The target is a type II toxin-antitoxin system RelE/ParE family toxin from Brevundimonas.

Target sequence: MGVDIRLSARAQAQLTDLMASIAQESPTGARRLRGALGQLLDRIGEYPESCPAVGGDPRLRMGLAARRLHLLYQIRDDGLLVLNVVYAGYDLRKLFDE

Starting binder: QVVDALFKFLEWLLNKFAGPSDDEFELTYREALKILELVEEVVAIARELRKKGGEEAAKAFLEEVKRAFERYMRKVKRRRAA

Structure prediction before any mutation:
């Protein structure tokens, strides 16, 4: 029961694309990643400031699910908004220039 | 070729979320997780159909899923607009 968590359409699109790629190779791996993502979302819903702040903004946080996914999320007055979901090793500077 | 059909399905799905404005279409995380579960199941079924009925069976299935999803998303958008 944490704060409300929402995903932007962009974040959902990124996550859907990644999940489909993984599921083509390993349906079990995709299921595990979805489980790990759910656990991360539950944790940040309960503890919004548990992940490191990034981009020089204390409301902008970066989480990591299953050593694979970076979640960029924003702490808002009404909850959390996941802005982007990208694969670990992705050039994170691109998230701030877009 | 199932890979190509699956990418086209994903592009179609992504366009449905991107609609007129990305900012207008936020999902709760539970909605997002349910969509991921659907994607996982669709991929699994398409893979099995390719084994049994080849590329055409898998493509036909993906088109059927696409039509069903279009109907579902119209319902979701009406509820949010109301």
């Amino acid at each position: 029961m944490g704060v409300d968590i929402r995903l932007s359409a962009r974040a959902q699109a990124q996550l859907t694309d990644l999940m489909a790629s993984i599921a083509q190779e390993s349906p079990t791996g995709a299921r595990r990643l979805r489980g790990a993502l759910g656990q991360l979302l539950d944790r940040i819903g309960e503890y919004p400031e548990s992940c490191p702040a990034v981009g020089g903004d204390p409301r902008l946080r970066m989480g990591l699910a299953a050593r694979r996914l970076h979640l960029l999320y924003q702490i808002r007055d009404d909850g959390l908004l996941v802005l982007n979901v990208v694969y670990a090793g992705y050039d994170l500077r691109k998230l701030f220039d877009e | 070729q199932v890979v190509d059909a699956l990418f086209k399905f994903l592009e179609w799905l992504l366009n449905k979320f991107a609609g007129p404005s990305d900012d207008e279409f936020e999902l709760t995380y539970r909605e997002a997780l349910k969509i991921l579960e659907l994607v996982e199941e669709v991929v699994a079924i398409a893979r099995e159909l390719r084994k049994k009925g080849g590329e055409e069976a898998a493509k036909a299935f993906l088109e059927e899923v696409k039509r069903a999803f279009e109907r579902y998303m119209r319902k979701v958008k009406r509820r949010r607009a109301a």

All structures and effects here are computed rather than measured, resting on how a model rates each predicted interface.

## Trial 1: Leu6

In the binder's first helix, Leu6 rests against target Gln24. What does the mutation Leu6 to Thr do?

Prediction: It is computed to be neutral. Thr6 makes no steady contact, while binder Leu14 picks up target Thr16, so Leu6 seems dispensable. The template, meaning the best design so far, remains the starting binder.

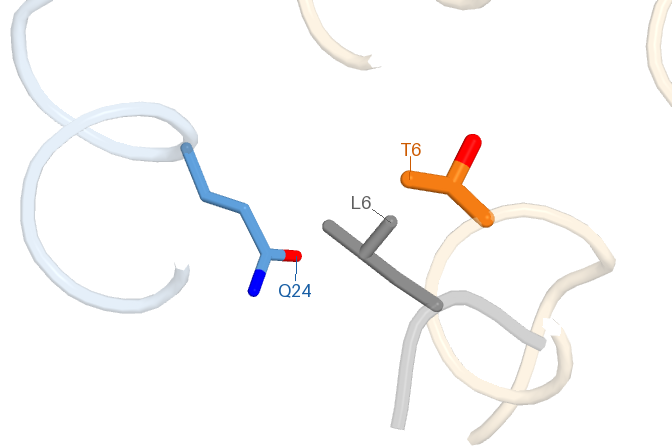
Leu6 to Thr beside target Gln24, with the old side chain gray, the new one orange and target residues blue. Each close-up shows one of several predicted models, with close polar atoms joined by dashes; a bond that most other predictions lack is treated as absent in the text.

## Trial 2: Glu40

Glu40, in the binder's second helix, touches target Met19 and Ala30 and forms a salt bridge with target Arg34. How does Glu40 to Asp fare?

Prediction: The mutation is expected to hurt badly and is dropped. The binder can no longer be placed with confidence. Asp keeps the charge but is one carbon shorter, so reach probably matters.

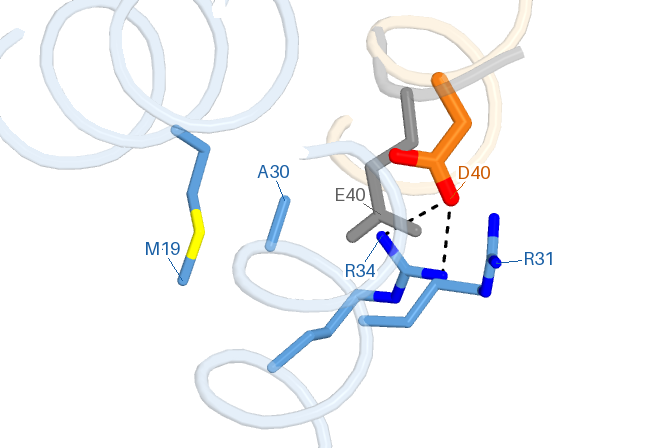
Glu40 to Asp near target Met19, Ala30, Arg31 and Arg34.

## Trial 3: Val3 and Ala32

Binder Val3 lies in a loop without steady target contact, and Ala32, in the second helix, meets target Leu7. What follows from Val3 to Phe with Ala32 to Leu?

Prediction: The pair is computed to be unfavorable and is not kept. No reliable binding arrangement emerges. Leucine may crowd target Leu7, though Phe3 could also be responsible.

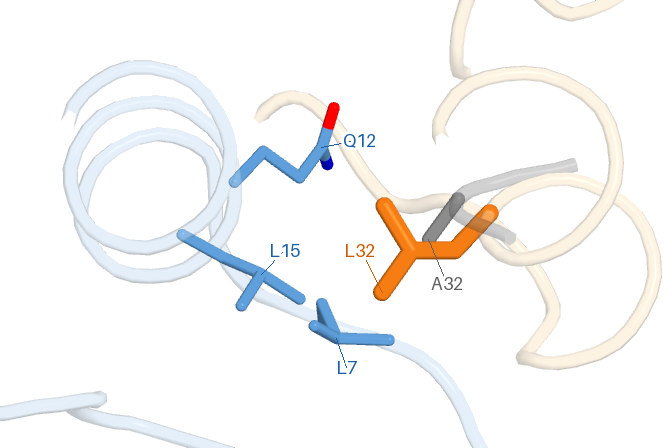
Ala32 to Leu near target Leu7, Gln12 and Leu15.

## Trial 4: Tyr29

Tyr29, in the binder's second helix, makes a backbone hydrogen bond with target Ile5, touches target Ile5 and Leu41, and hydrogen-bonds to target Asp42. What does Tyr29 to Lys do?

Prediction: It is expected to help, and Lys29 enters the template. Lysine keeps the backbone bond and packing while forming a salt bridge with Asp42, a charge pairing that likely explains the gain. Binder Phe25 also gains a backbone bond with target Ala9, and binder Leu33 meets target Gly38.

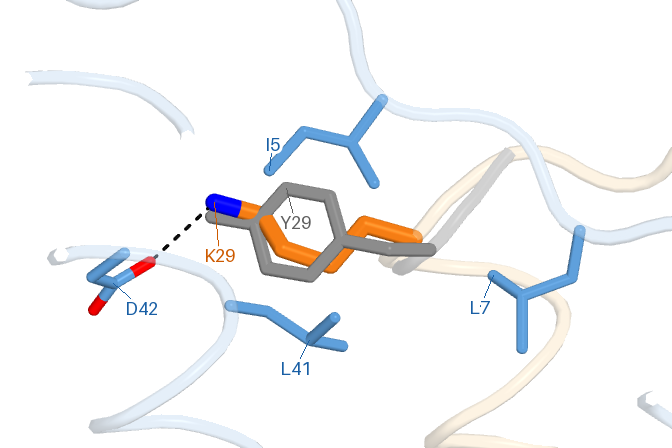
Tyr29 to Lys among target Ile5, Leu7, Leu41 and Asp42.

## Trial 5: Glu26 and Ala32

Glu26, on the binder's strand, lies against target Arg6 and Leu81 and forms a salt bridge with target Arg76. Binder Ala32 touches target Leu7. What about Glu26 to Tyr with Ala32 to Tyr?

Prediction: This pair is computed to be strongly unfavorable, so the template stays. The binder's placement becomes uncertain. Crowding at position 32 would fit trial 3, but neither trial isolates it.

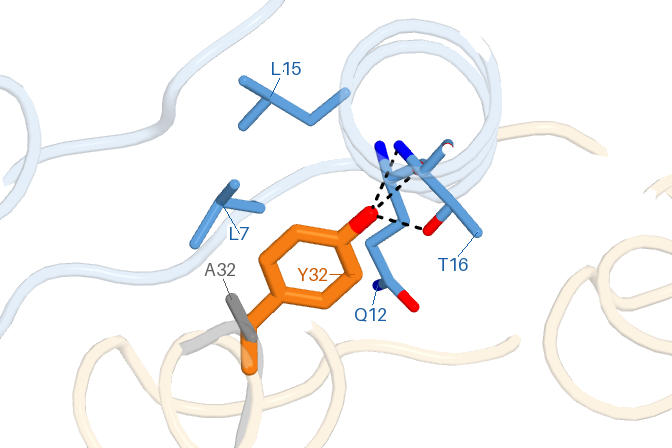
Ala32 to Tyr near target Leu7, Gln12, Leu15 and Thr16.

## Trial 6: Glu40 with Lys29 present

Binder Glu40 now touches target Met19, Ala30, Arg31 and Arg34, keeping its salt bridge. How does Glu40 to Asp fare in this template?

Prediction: Again it is expected to hurt greatly and is discarded. No dependable complex emerges, reinforcing the inference that this acid needs its full length.

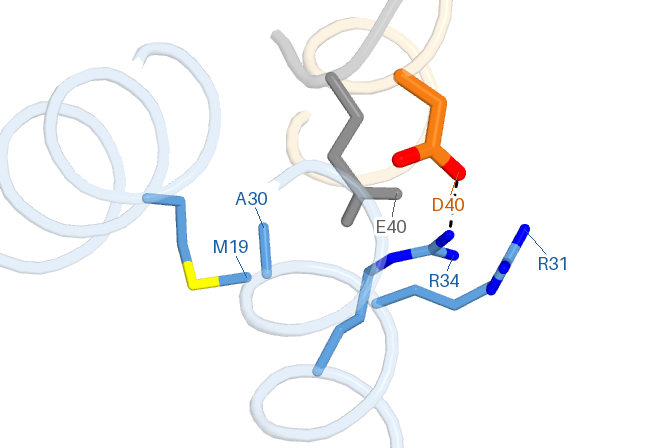
Glu40 to Asp beside target Met19, Ala30, Arg31 and Arg34.

## Trial 7: Glu37

Glu37, in the binder's second helix, also leans on target Arg34. What is the effect of Glu37 to Ala?

Prediction: Little change is expected, and the template stands. Alanine still touches Arg34, suggesting that this contact needs no negative charge.

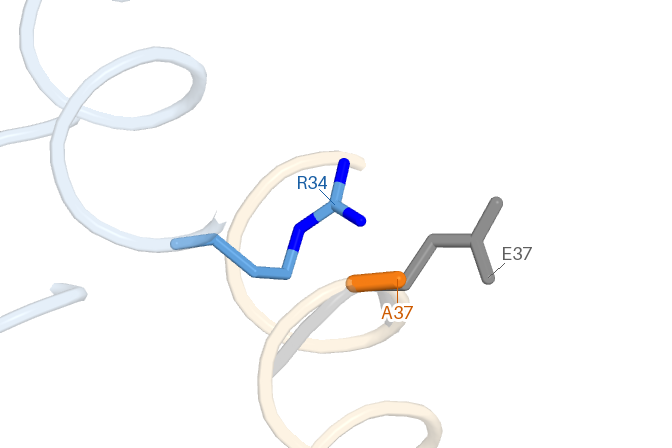
Glu37 to Ala beside target Arg34.

## Trial 8: Leu10 and Ala32

Leu10, in the binder's first helix, has no steady contact in this template, and binder Ala32 meets target Leu7. What do Leu10 to Val and Ala32 to Ser do together?

Prediction: They are computed to be neutral and are not adopted. Val10 touches target Ala20, and Ser32 keeps Leu7 while hydrogen-bonding to target Gln12. Binder Leu13 and Phe17 gain contacts too, yet these additions bring no clear benefit.

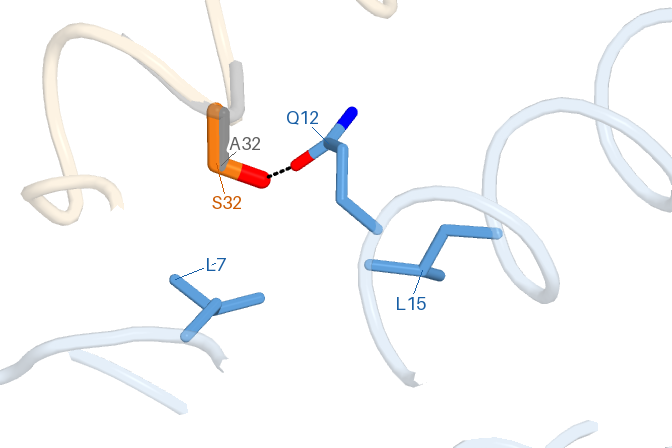
Ala32 to Ser near target Leu7, Gln12 and Leu15.

## Trial 9: Ile35 and Leu62

Ile35, in the binder's second helix, touches target Gln12, and Leu62, in its third, touches target Gln24. How do Ile35 to Leu and Leu62 to Ile fare?

Prediction: No real difference is computed, leaving the template unchanged. Leu35 keeps the Gln12 contact, plausibly because it is similarly hydrophobic. Ile62 loses Gln24 at no apparent cost.

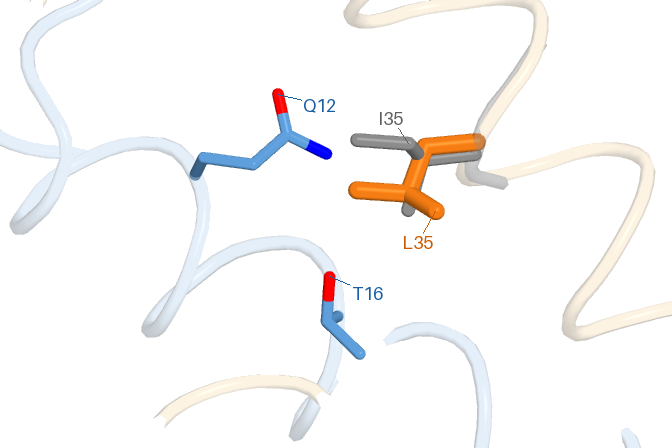
Ile35 to Leu beside target Gln12 and Thr16.

## Trial 10: Phe17 and Glu37

Phe17, in the binder's first helix, currently lacks a steady contact, while binder Glu37 meets target Arg34. What comes of Phe17 to Trp with Glu37 to Lys?

Prediction: The pair is expected neither to help nor to hurt, and is left out. Trp17 only grazes target Ala9, and Lys37 stays against Arg34. Binder Ile35 and Glu40 lose packing with target Gln12 and Arg34, respectively. Position 37 appears to tolerate either charge.

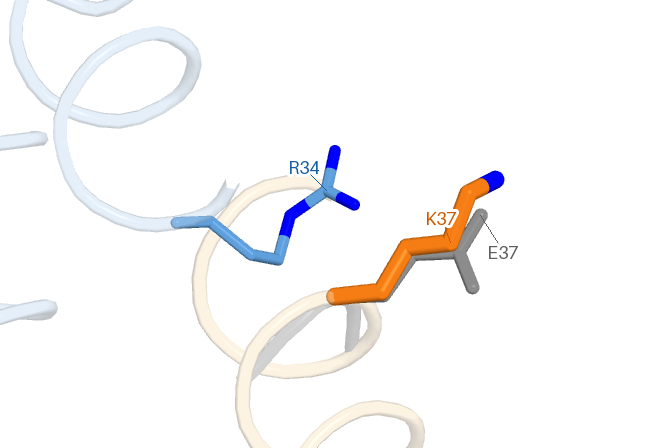
Glu37 to Lys beside target Arg34.

## Trial 11: Glu26 and Leu62

Binder Glu26 pairs with target Arg76 and touches target Arg6 and Leu81, while binder Leu62 meets target Gln24. What about Glu26 to Lys with Leu62 to Met?

Prediction: The computed effect is neutral, so the template holds. Lys26 keeps the packing without the salt bridge, which therefore seems optional. Met62 has no steady contact, and binder Lys29 loses its packing against target Ile5.

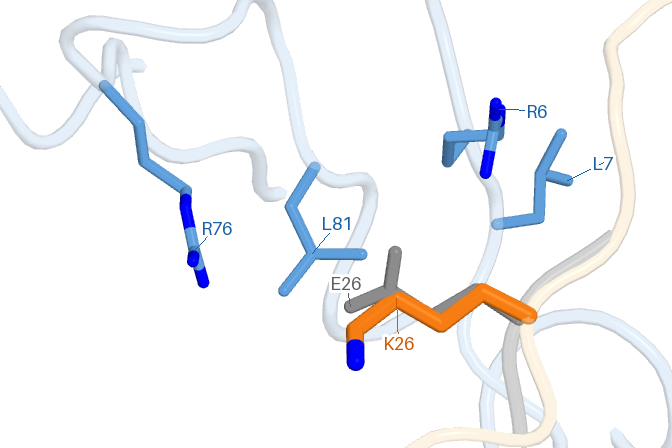
Glu26 to Lys among target Arg6, Leu7, Arg76 and Leu81.

## Trial 12: Phe17 and Leu27

Binder Phe17 has no steady partner. Leu27, on the binder's strand, shares a backbone hydrogen bond with target Leu7 and touches target Gln12. What do Phe17 to Leu and Leu27 to Tyr do?

Prediction: Together they are computed to be strongly favorable, and both join the template. Leu17 settles against target Gln12 and Thr16, while Tyr27 keeps the old contacts and adds target Ala9. Binder Leu14 and Leu36 gain Thr16 and binder Ala18 gains Ala9, although binder Ile35, Val43 and Arg47 each lose some packing. A closer fit along the target helix may explain the gain, but neither mutation can be credited alone.

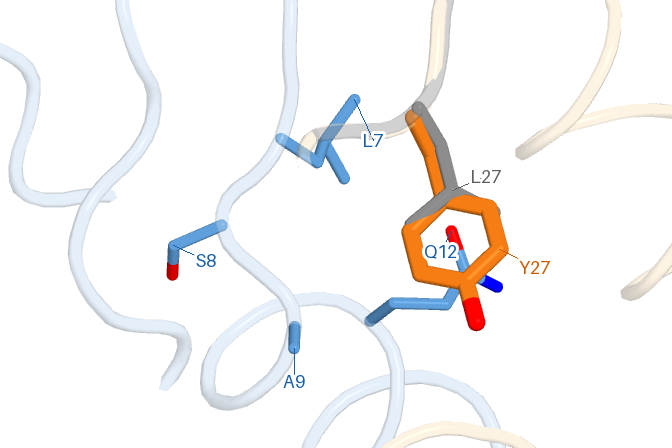
Leu27 to Tyr near target Leu7, Ser8, Ala9 and Gln12.

## Trial 13: Thr28

Thr28, on the binder's strand, rests against target Arg6. How does Thr28 to Glu fare?

Prediction: It is expected to hurt severely and is dropped. The binder has no reliable placement, despite the prospect of pairing opposite charges. Threonine's branched side chain favors strands, so its loss may disturb the backbone pairing.

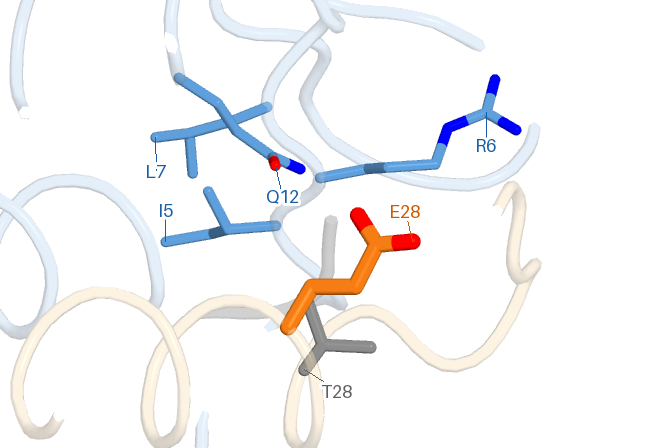
Thr28 to Glu near target Ile5, Arg6, Leu7 and Gln12.

## Trial 14: Ala32

Binder Ala32 still sits against target Leu7. What does Ala32 to Ser do by itself?

Prediction: Essentially no change is computed, and alanine stays. Serine again keeps Leu7 and hydrogen-bonds to target Gln12. It seems small enough to fit, and the bond may merely repay the cost of taking its hydroxyl out of water.

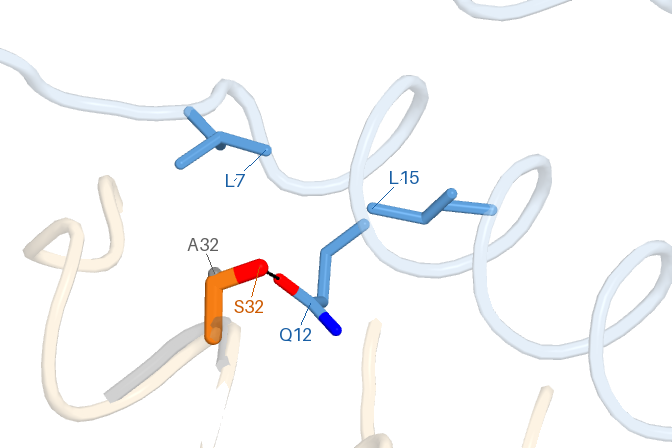
Ala32 to Ser beside target Leu7, Gln12 and Leu15.

## Trial 15: Glu26 and Tyr27

Binder Glu26 pairs with target Arg76 and touches target Leu81. Binder Tyr27 bonds to the backbone of target Leu7 and covers target Ala9 and Gln12. What follows from Glu26 to Thr with Tyr27 to Leu?

Prediction: The pair is computed to be very unfavorable and is discarded. Thr26 hydrogen-bonds to target Arg6 and touches Leu7. Leu27 keeps the backbone bond but loses Ala9, and binder Leu17 comes away from target Gln12 and Thr16. Since position 26 tolerates lysine, losing Tyr27 is the likelier cause, though Thr26 may contribute.

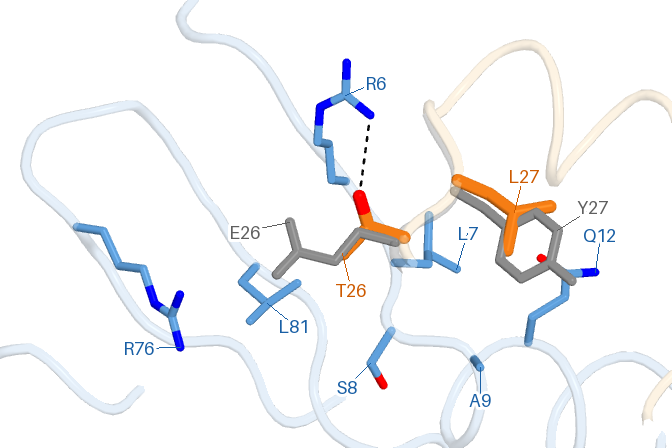
Glu26 to Thr and Tyr27 to Leu near target Arg6, Leu7, Ala9, Gln12, Arg76 and Leu81.

## Trial 16: Ile35

Binder Ile35 now only brushes target Gln12 and Thr16. What is the effect of Ile35 to Gln?

Prediction: This mutation is expected to hurt a great deal, so isoleucine stays. Gln35 and the backbone of binder Ala32 form hydrogen bonds to Gln12, but binder Leu17, Ala18 and Leu36 each lose a target contact. A polar side chain here probably disrupts the surrounding hydrophobic packing.

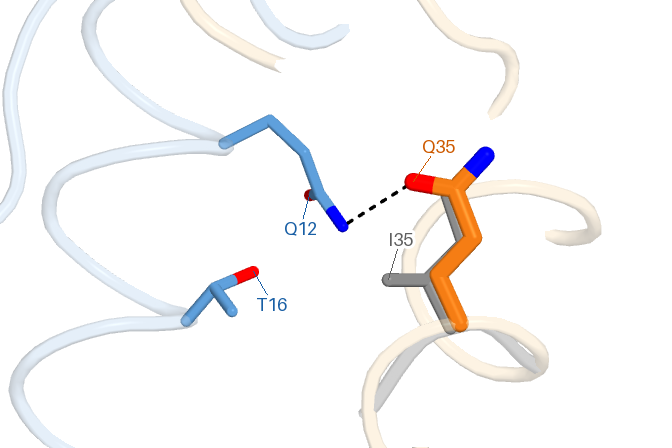
Ile35 to Gln beside target Gln12 and Thr16.

## Trial 17: Arg80

Arg80, in the binder's third helix, lies near the like charge of target Arg6. What does Arg80 to Gln do?

Prediction: It is computed to be neutral and is not kept. Gln80 has no steady contact, and binder Ala18 loses target Ala9. Binder Arg79 now approaches Arg6, so one repulsion may simply replace another.

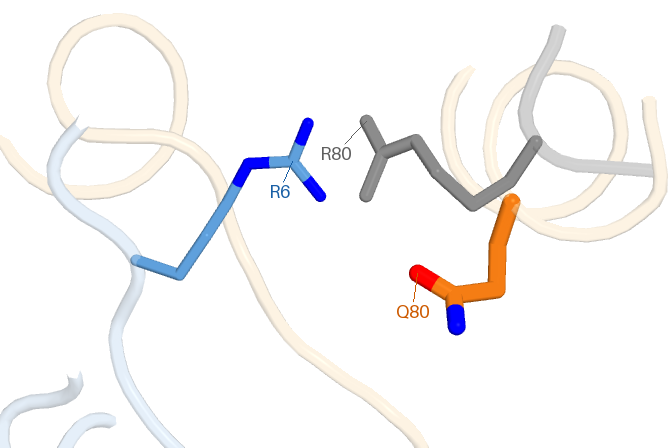
Arg80 to Gln near target Arg6.

## What the target wants

The best design comes from trial 12 and carries Phe17 to Leu, Leu27 to Tyr and Tyr29 to Lys. It is computed to be far more favorable than the start, with a confidently predicted interface.

Final binder: QVVDALFKFLEWLLNKLAGPSDDEFEYTKREALKILELVEEVVAIARELRKKGGEEAAKAFLEEVKRAFERYMRKVKRRRAA

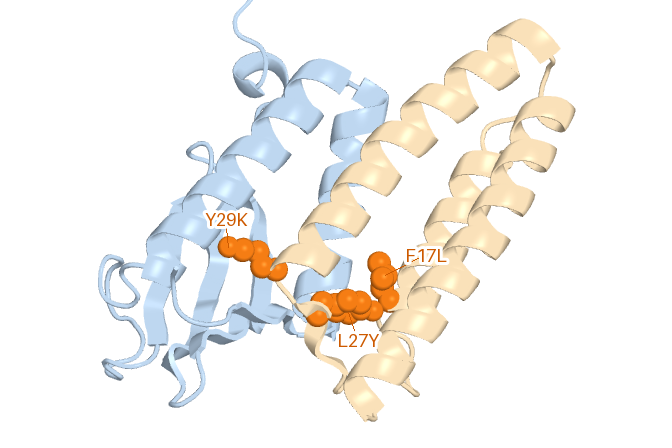
The final complex, with the target pale blue, the binder pale orange and side chains that differ from the start as orange spheres.

The predictions favor a binder whose positions 25, 27 and 29 pair with the backbone of target Ala9, Leu7 and Ile5. Along this stretch they prefer Thr28, a lysine at 29 to reach target Asp42, and Tyr27 in combination with Leu17, packing around target Ala9, Gln12 and Thr16. In the binder's second helix they favor a small residue at 32, a hydrophobic one at 35, and glutamate at 40 to reach target Arg34.

Binder positions 6, 10, 37, 62 and 80 tolerate the mutations tried. The predictions argue against Glu28, Gln35 and Asp40 in the binder and, less certainly, against bulk at 32 or Tyr or Thr at 26, all seen only in paired mutations. An added hydrogen bond is not by itself expected to help, particularly when nearby packing is lost.